The target was the bacterial transcriptional regulator MraZ.

Target sequence: MLRRASKRKKSSFTKVSEDKVFLGSYRPSFNLKSRRIALPKKLRDYLATSKIILSFGFEKCIFGFDIKAWEKESARSVGLPLTERSARDIRRFIFSGAEHIKLDDQGRFVIPNSLLEYAQIKKPTIIGAGDHFEIWDESIWQGHKDKLQRVNR

Starting binder sequence: MSEIEEEIEAAIEMILFQAEQLRDFLKEFEDYPDKDSPEAREVIFFIIITIGSIIRLLKYLLRLLEEMRSQ

Computed backbone of the complex, before any changes:
Amino acid sequence: MLRRASKRKKSSFTKVSEDKVFLGSYRPSFNLKSRRIALPKKLRDYLATSKIILSFGFEKCIFGFDIKAWEKESARSVGLPLTERSARDIRRFIFSGAEHIKLDDQGRFVIPNSLLEYAQIKKPTIIGAGDHFEIWDESIWQGHKDKLQRVNR
Amino acid sequence: MSEIEEEIEAAIEMILFQAEQLRDFLKEFEDYPDKDSPEAREVIFFIIITIGSIIRLLKYLLRLLEEMRSQ
């Protein structure tokens, strides 16, 4: 029988980040002129603070992280001895390109113009991706969804 | 009960999407002639993030399945 680990009490003031993930697909309100976008409440409930990190994603998207999770991940660094310097250099590159963003009381924030241009966003979709979220242009994201459904047939 | 089922489906869909992305990242990494280049190392970073996300989603999925059985 597997041993049962002692669980922490559930309390109203504790949103245990280990028990929640970024998940779901959302089409938030967005003002293109002001570049202001609302983070959906379900994703906002995952955040430890009102601060997030936005960075370049791999393709034409924006990666978003909870600032505490970002700090923890960057401090963990890749533990392989031969690549330790390389991992630190990559982490510093990502950090220097990342934008520190503060949400307002309604969970809204401004997307830096450089990230909007990089991701070619006209109408955003926000996607929960487990330990981070992603902001895509809706039509680009729909193309990925269509490809995924075609493969699974 | 339908809310849990919707979350299970969303988690599975995202795991599948990220698994396809992981395959694409591995193919891109294979194509770099210098595996120590900054570009190749950047792909390794995305591979690590993607694997971490998949594992976290799988653990979450297991909790949802356990919760569904207790209903």
């Amino acid at each position: 029988m597997l041993r049962r680990a002692s669980k922490r009490k559930k309390s109203s003031f504790t949103k245990v980040s280990e028990d929640k993930v970024f998940l779901g697909s959302y089409r938030p309100s967005f003002n293109l002129k002001s570049r202001r976008i609302a983070l959906p409440k379900k994703l906002r409930d995952y955040l430890a603070t009102s601060k997030i990190i936005l960075s370049f994603g791999f393709e034409k998207c924006i990666f978003g992280f909870d600032i505490k999770a970002w700090e923890k991940e960057s401090a963990r660094s890749v533990g392989l001895p031969l690549t330790e310097r390389s991992a630190r250099d990559i982490r510093r590159f990502i950090f220097s390109g990342a934008e520190h963003i503060k949400l307002d009381d309604q969970g809204r924030f401004v997307i830096p113009n450089s990230l909007l241009e990089y991701a070619q966003i006209k109408k955003p979709t926000i996607i929960g991706a487990g330990d981070h979220f992603e902001i895509w242009d809706e039509s680009i994201w729909q193309g990925h969804k269509d490809k995924l459904q075609r493969v699974n047939r | 009960m339908s809310e849990i089922e919707e979350e299970i489906e969303a988690a599975i869909e995202m795991i599948l999407f990220q698994a396809e992305q992981l395959r694409d990242f591995l193919k891109e990494f294979e194509d770099y002639p210098d595996k120590d280049s900054p570009e190749a190392r950047e792909v390794i970073f995305f591979i690590i993030i993607t694997i971490g996300s998949i594992i976290r989603l799988l653990k979450y999925l297991l909790r949802l399945l356990e919760e569904m059985r207790s209903q």

All structures and binding outcomes here were predicted by computer, and none was measured.

## Mutant 1: L16I

In the starting design, which served as the first template, binder L16 on helix 1 grazed target L148 and N152. The predicted call for L16I was no difference. I16 packed against target L148, but this peripheral site apparently accepted either hydrophobic shape. The template was retained.

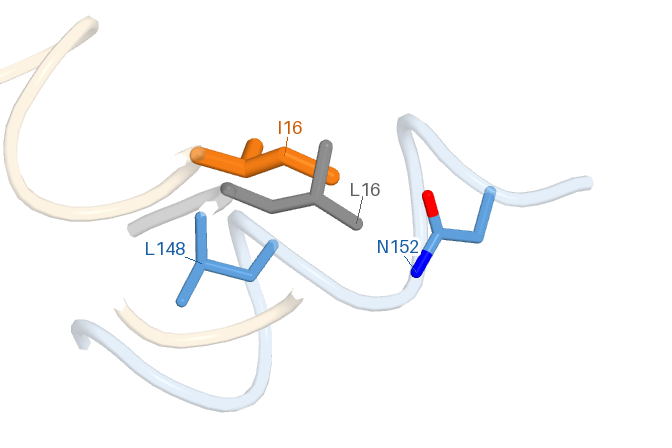
L16I beside target L148 and N152, with the old side chain gray, the new one orange and target residues blue. Throughout, dashed lines are the polar contacts of just the one model drawn; only those that persist from model to model count as bonds in the text.

## Mutant 2: M14K

Binder M14, on helix 1, rested against target A129. Under M14K, predicted affinity fell sharply, and no reliable complex emerged. Lysine probably brought a charge into a site suited to a nonpolar chain.

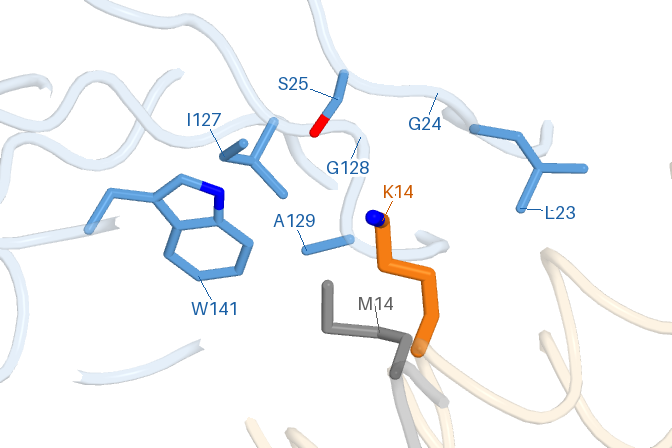
M14K near target L23, I127, A129 and W141.

## Mutant 3: M14K/R41S

M14K was paired with an edit to binder R41 on helix 2, which hydrogen-bonded to target S86 and packed against S86 and I90. The target was predicted to be held far more weakly, with no dependable pose. Since M14K alone had done the same, the effect of R41S could not be read.

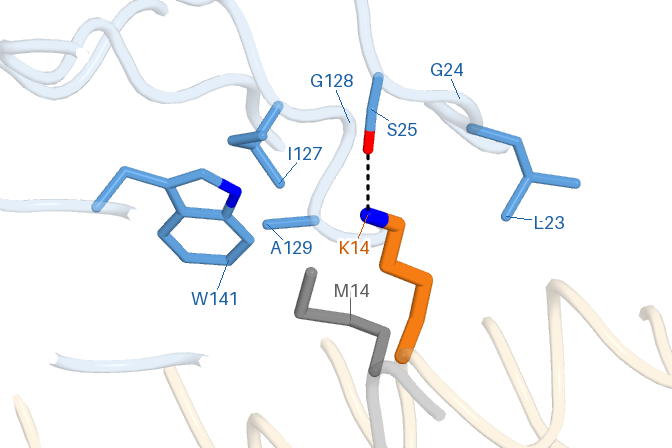
M14K, from the double mutant, near target L23, I127, A129 and W141.

## Mutant 4: M14I/L57H

Binder M14 touched target A129, and L57 on helix 2 touched the adjacent G130. With M14I/L57H applied, modelled binding was greatly reduced, and the binder could not be placed with confidence. Branched isoleucine or polar histidine may have fitted poorly against this target loop.

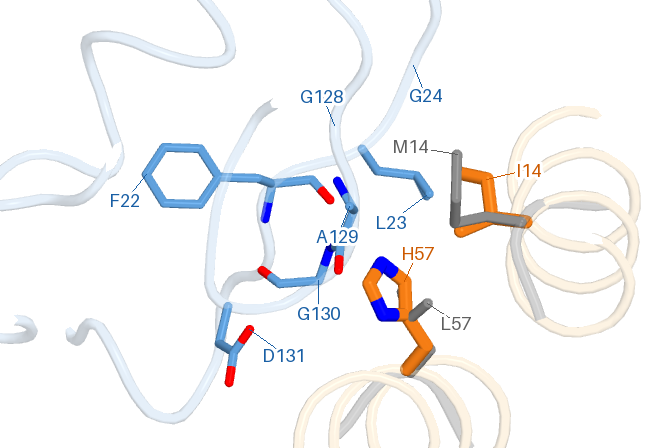
L57H and M14I laid onto the earlier design's pose, near target L23, A129 and G130.

## Mutant 5: E7I

Binder E7, early in helix 1, brushed target L23 and K42. The sequence containing E7I was predicted to bind about as tightly as the template. I7 only skimmed target L23, probably too far out for added hydrophobicity to matter. The edit was not kept.

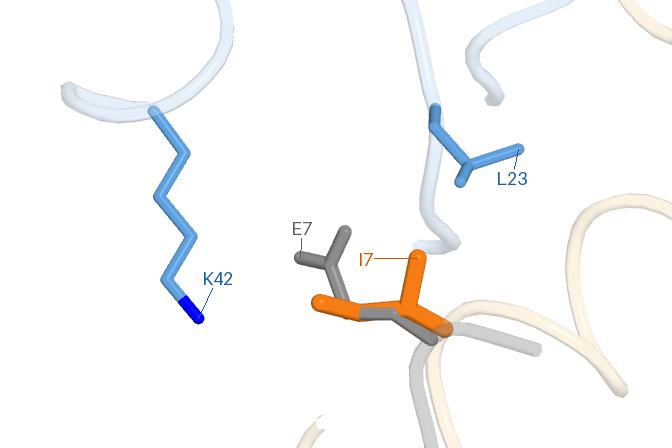
E7I near target L23 and K42.

## Mutant 6: A10N

Binder A10, on helix 1, lay against target L23. For A10N, the computed call was no difference. N10 kept the contact, suggesting room for a somewhat larger, polar group. The template stayed as it was.

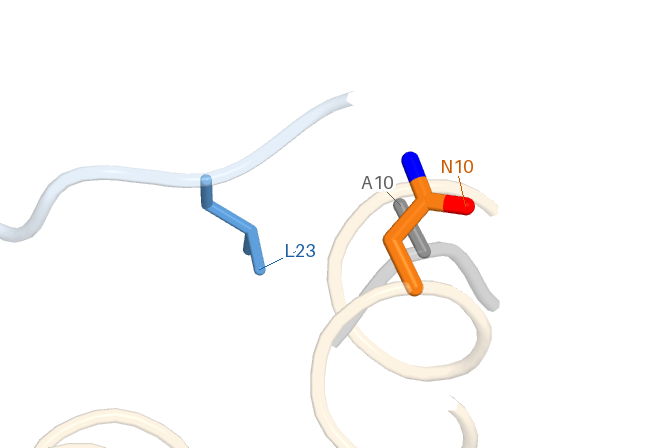
A10N beside target L23.

## Mutant 7: E42M

Binder E42, on helix 2, packed against target F93. Under E42M, predicted affinity went up. M42 touched the same ring, which likely suited a nonpolar side chain better than a carboxylate. Elsewhere, binder R56 gained a salt bridge to target D131, while binder R41 lost hold of target S86. This mutant became the template.

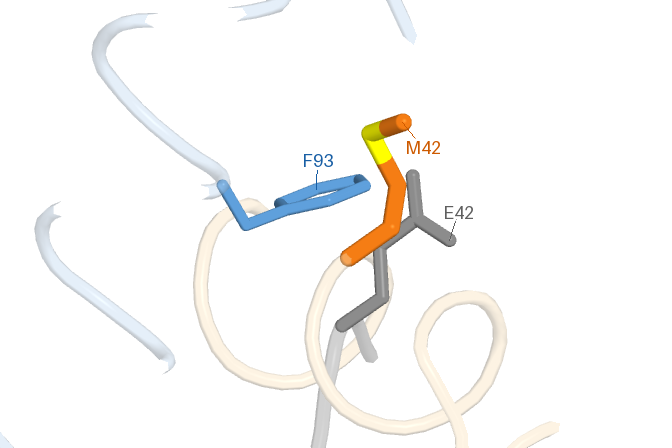
E42M beside target F93.

## Mutant 8: F45Y/L57A

On binder helix 2, F45 sat against target W70 and I94, and L57 against target G130. Were F45Y/L57A adopted, the target would be held far more weakly, according to the prediction. No trustworthy pose was found. A hydroxyl in a hydrophobic pocket, the loss of leucine's bulk, or both could have been responsible.

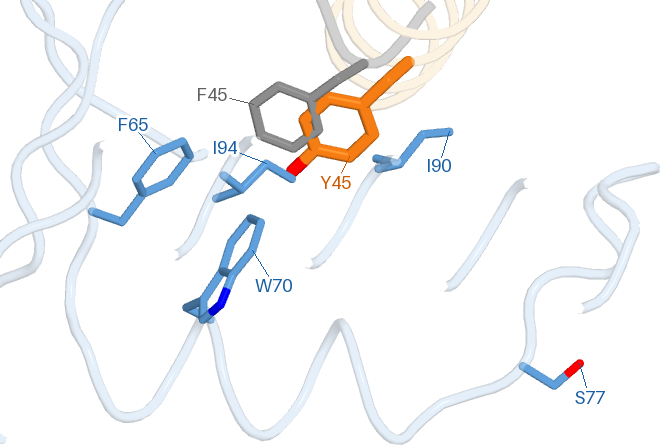
F45Y among target F65, W70, I90 and I94.

## Mutant 9: Q18K/L57F

Binder Q18, on helix 1, hydrogen-bonded to the backbone of target A129, while binder L57 touched target G130. With Q18K/L57F applied, predicted binding was much reduced. K18 formed a salt bridge with target E134, and F57 spread across target V21, L23, A129 and G130. However, binder A10 and M14 lost their packing on target L23 and A129, so the larger residues may have displaced helix 1.

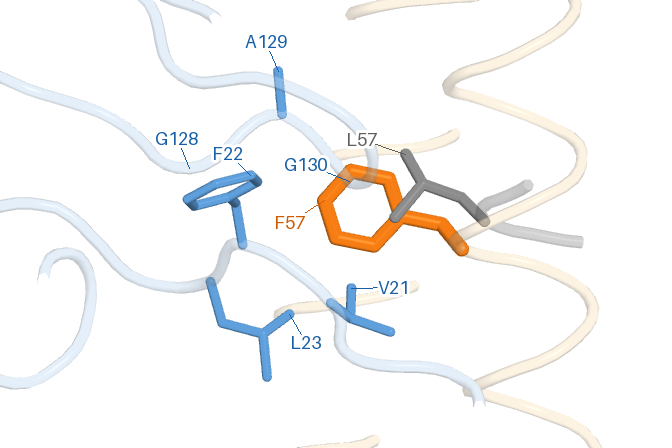
L57F near target V21, L23, A129 and G130.

## Mutant 10: A10E/Q18E

Binder A10 contacted target L23, and binder Q18 bonded to the target A129 backbone. The sequence containing A10E/Q18E bound more loosely in the model. E10 still touched target L23, while E18 lost the hydrogen bond and sat near the like charge of target E134. Repulsion may have contributed, although the opposite charge had also fared poorly in mutant 9, and neither was tested alone.

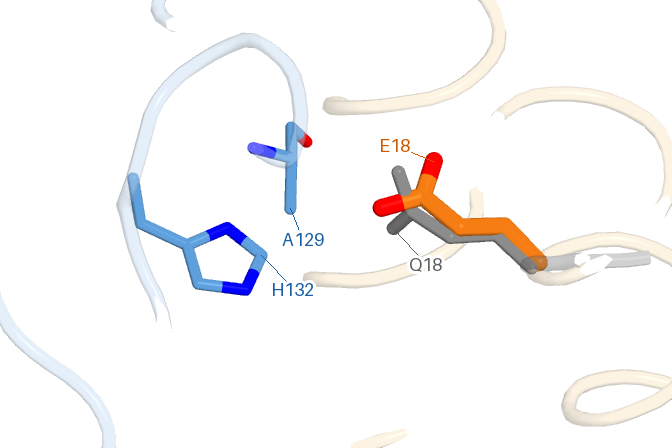
Q18E near target A129 and H132.

## Mutant 11: R41Y/L57F

Binder R41 now packed on target I90 and formed a salt bridge with D89; binder L57 still met target G130. The predicted call for R41Y/L57F was worse. Y41 packed against target L82, S86 and I90 and hydrogen-bonded to S86, while F57 again covered the target surface from V21 to G130. The lost salt bridge or the bulk at position 57 may have outweighed these additions.

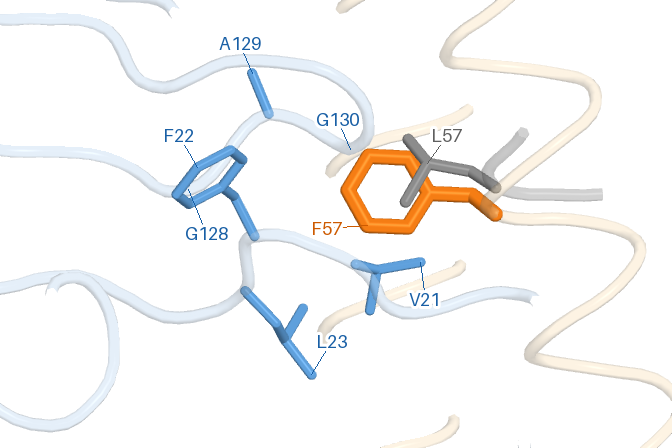
L57F, from the mutant that also carried R41Y, near target V21, L23, A129 and G130.

## Mutant 12: E13L/S53A

Binder E13, on helix 1, grazed target L148. Binder S53, on helix 2, hydrogen-bonded to target H132 and the backbone of A129 and D131. Under E13L/S53A, computed affinity rose. Both new residues made only light contact, but binder R56 gained packing on target G130, and binder L57 on target A129. Alanine may have let the helix settle against this loop despite the lost hydrogen bonds, though its effect was not isolated. Both edits entered the template.

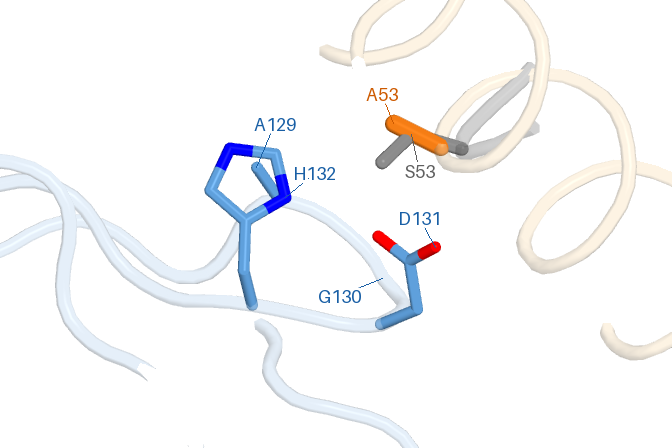
S53A beside target A129, G130, D131 and H132.

## Mutant 13: M14Y

Binder M14 was now nestled among target I127, A129 and W141. With tyrosine in its place, the target was expected to be held far more weakly, and no credible complex formed. Together with the lysine and isoleucine mutants, this suggested a pocket needing a flexible, unbranched, nonpolar chain.

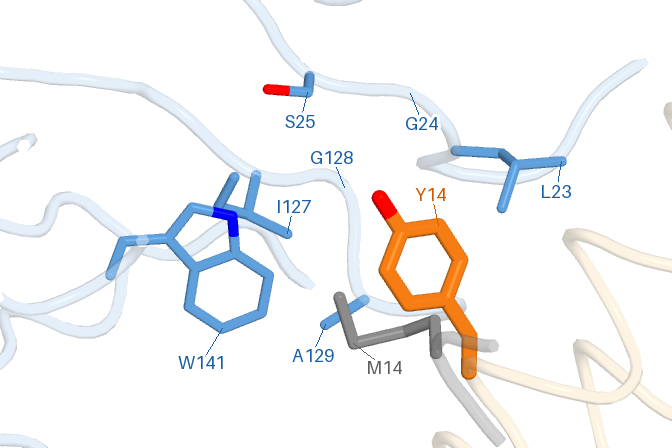
M14Y near target L23, I127, A129 and W141.

## Mutant 14: D24K/T50F

Neither binder D24 on helix 1 nor T50 on helix 2 touched the target consistently. With D24K/T50F applied, predicted binding was enhanced. K24 formed a salt bridge with target E59, and both K24 and F50 packed against target F58. Complementary charge and aromatic packing could each have helped engage this loop. The pair was carried forward.

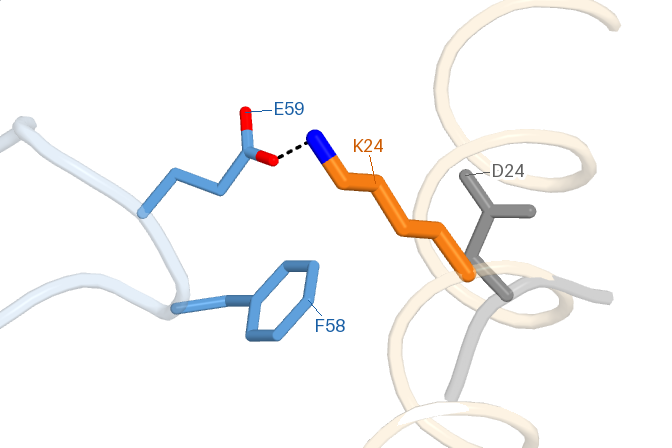
D24K beside target F58 and E59.

## Mutant 15: F17H/I44L

Binder F17, on helix 1, packed against target W136, W141 and H144, and binder I44, on helix 2, against target I90. The sequence containing F17H/I44L was predicted to bind far more loosely. H17 stayed in place and hydrogen-bonded to target E134 and H144, but L44 made no stable contact, and binder F46 lost target G57 and F58. The new polar bonds probably could not replace hydrophobic packing at one site or both.

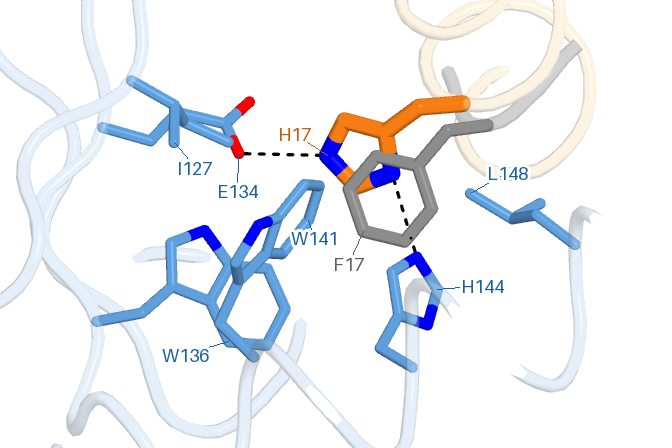
F17H among target E134, W136, W141 and H144.

## Mutant 16: L13E/E28Q

On binder helix 1, L13 packed on target L148 and N152, while E28 touched target F58 near the like charge of E59. For L13E/E28Q, the modelled call was no difference. E13 only brushed target L148 and Q149, and Q28 kept the F58 contact. Either both edits mattered little, or relief of repulsion offset the lost packing. Neither was kept.

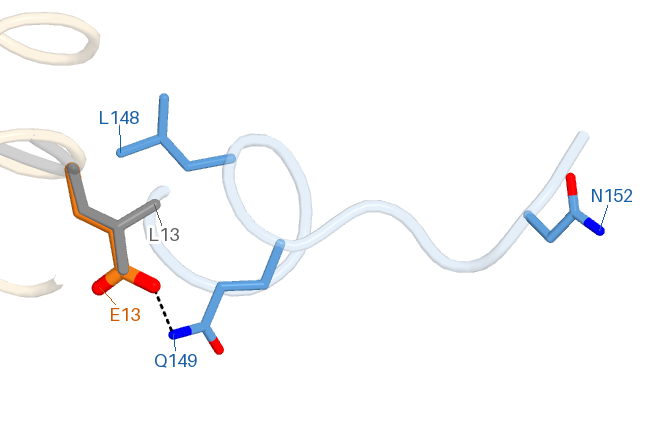
L13E near target L148, Q149 and N152.

## Mutant 17: F25A

Binder F25, on helix 1, lay against target F58. Under F25A, predicted affinity went up. A25 still reached that ring, and binder R41 regained packing on target I90. The contacts did not clearly explain the gain, but removing bulk may have eased crowding now that binder K24 and F50 also met target F58. This mutant became the template.

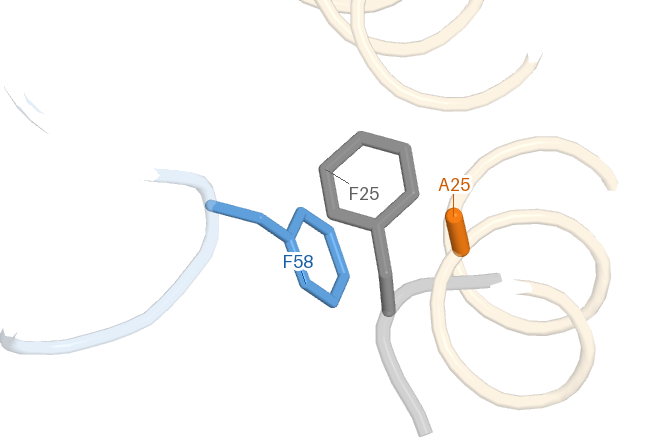
F25A beside target F58.

## Mutant 18: A53I

Binder A53 lightly touched target A129, D131 and H132. Were A53I adopted, the predicted hold on the target would be far weaker. I53 packed against target H132, but binder M14 lost target I127 and W141, and binder Q18 lost a hydrogen bond to target E134. A gap that had accommodated serine and alanine was probably too narrow for isoleucine.

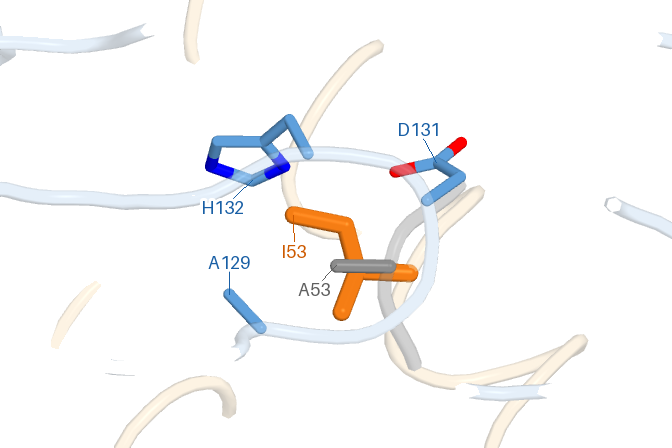
A53I beside target A129, D131 and H132.

## Mutant 19: F17L/Q18N

Binder F17 packed on target I127, W136, W141, H144 and L148, and binder Q18 hydrogen-bonded to target E134. With F17L/Q18N applied, computed binding was greatly reduced. L17 retained only target W141 and L148, while N18 bonded to the target A129 backbone instead. Leucine likely underfilled the pocket, although the shorter amide may have shared the blame.

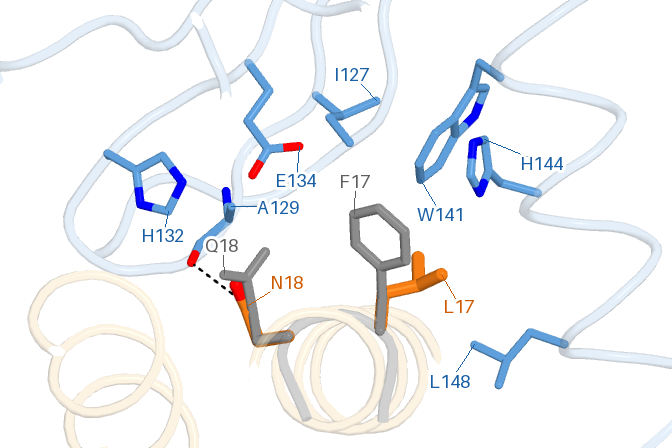
F17L and Q18N near target I127, A129, E134, W141 and L148.

## Final design

Mutant 17 was the best overall, carrying E13L/D24K/F25A/E42M/T50F/S53A. It had a confidently modelled interface and was predicted to bind far better than the starting design.

Final binder sequence: MSEIEEEIEAAILMILFQAEQLRKALKEFEDYPDKDSPEARMVIFFIIIFIGAIIRLLKYLLRLLEEMRSQ

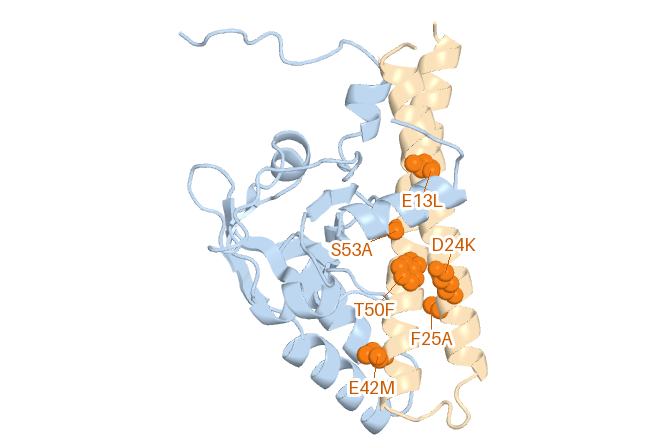
The final complex, with the target pale blue, the binder pale orange and side chains that differ from the start shown as orange spheres.

## What the predictions favored

On binder helix 1, the predictions favored methionine at 14 and phenylalanine at 17, filling the surface around target I127 and W141. Q18 supplied a neutral hydrogen-bonding partner for target E134. At the target F58–E59 loop, the preferred arrangement combined K24, a small residue at 25 and F50 from helix 2.

On binder helix 2, nonpolar M42 suited target F93, F45 met target W70 and I94, and the untested F46 lay against target F56 and F63. R41 paired with target D89. The target loop from A129 to H132 was best matched by a small residue at binder position 53 and leucine at 57.

The predictions argued against charge or a ring at binder position 14 and bulk at 53. Replacements at 17, 18, 41, 44, 45 and 57 also fared poorly, though only in paired edits. Positions 7, 10 and 16 tolerated the single edits tried. Added contacts or hydrogen bonds were no guarantee of better predicted binding, particularly when packing elsewhere was lost.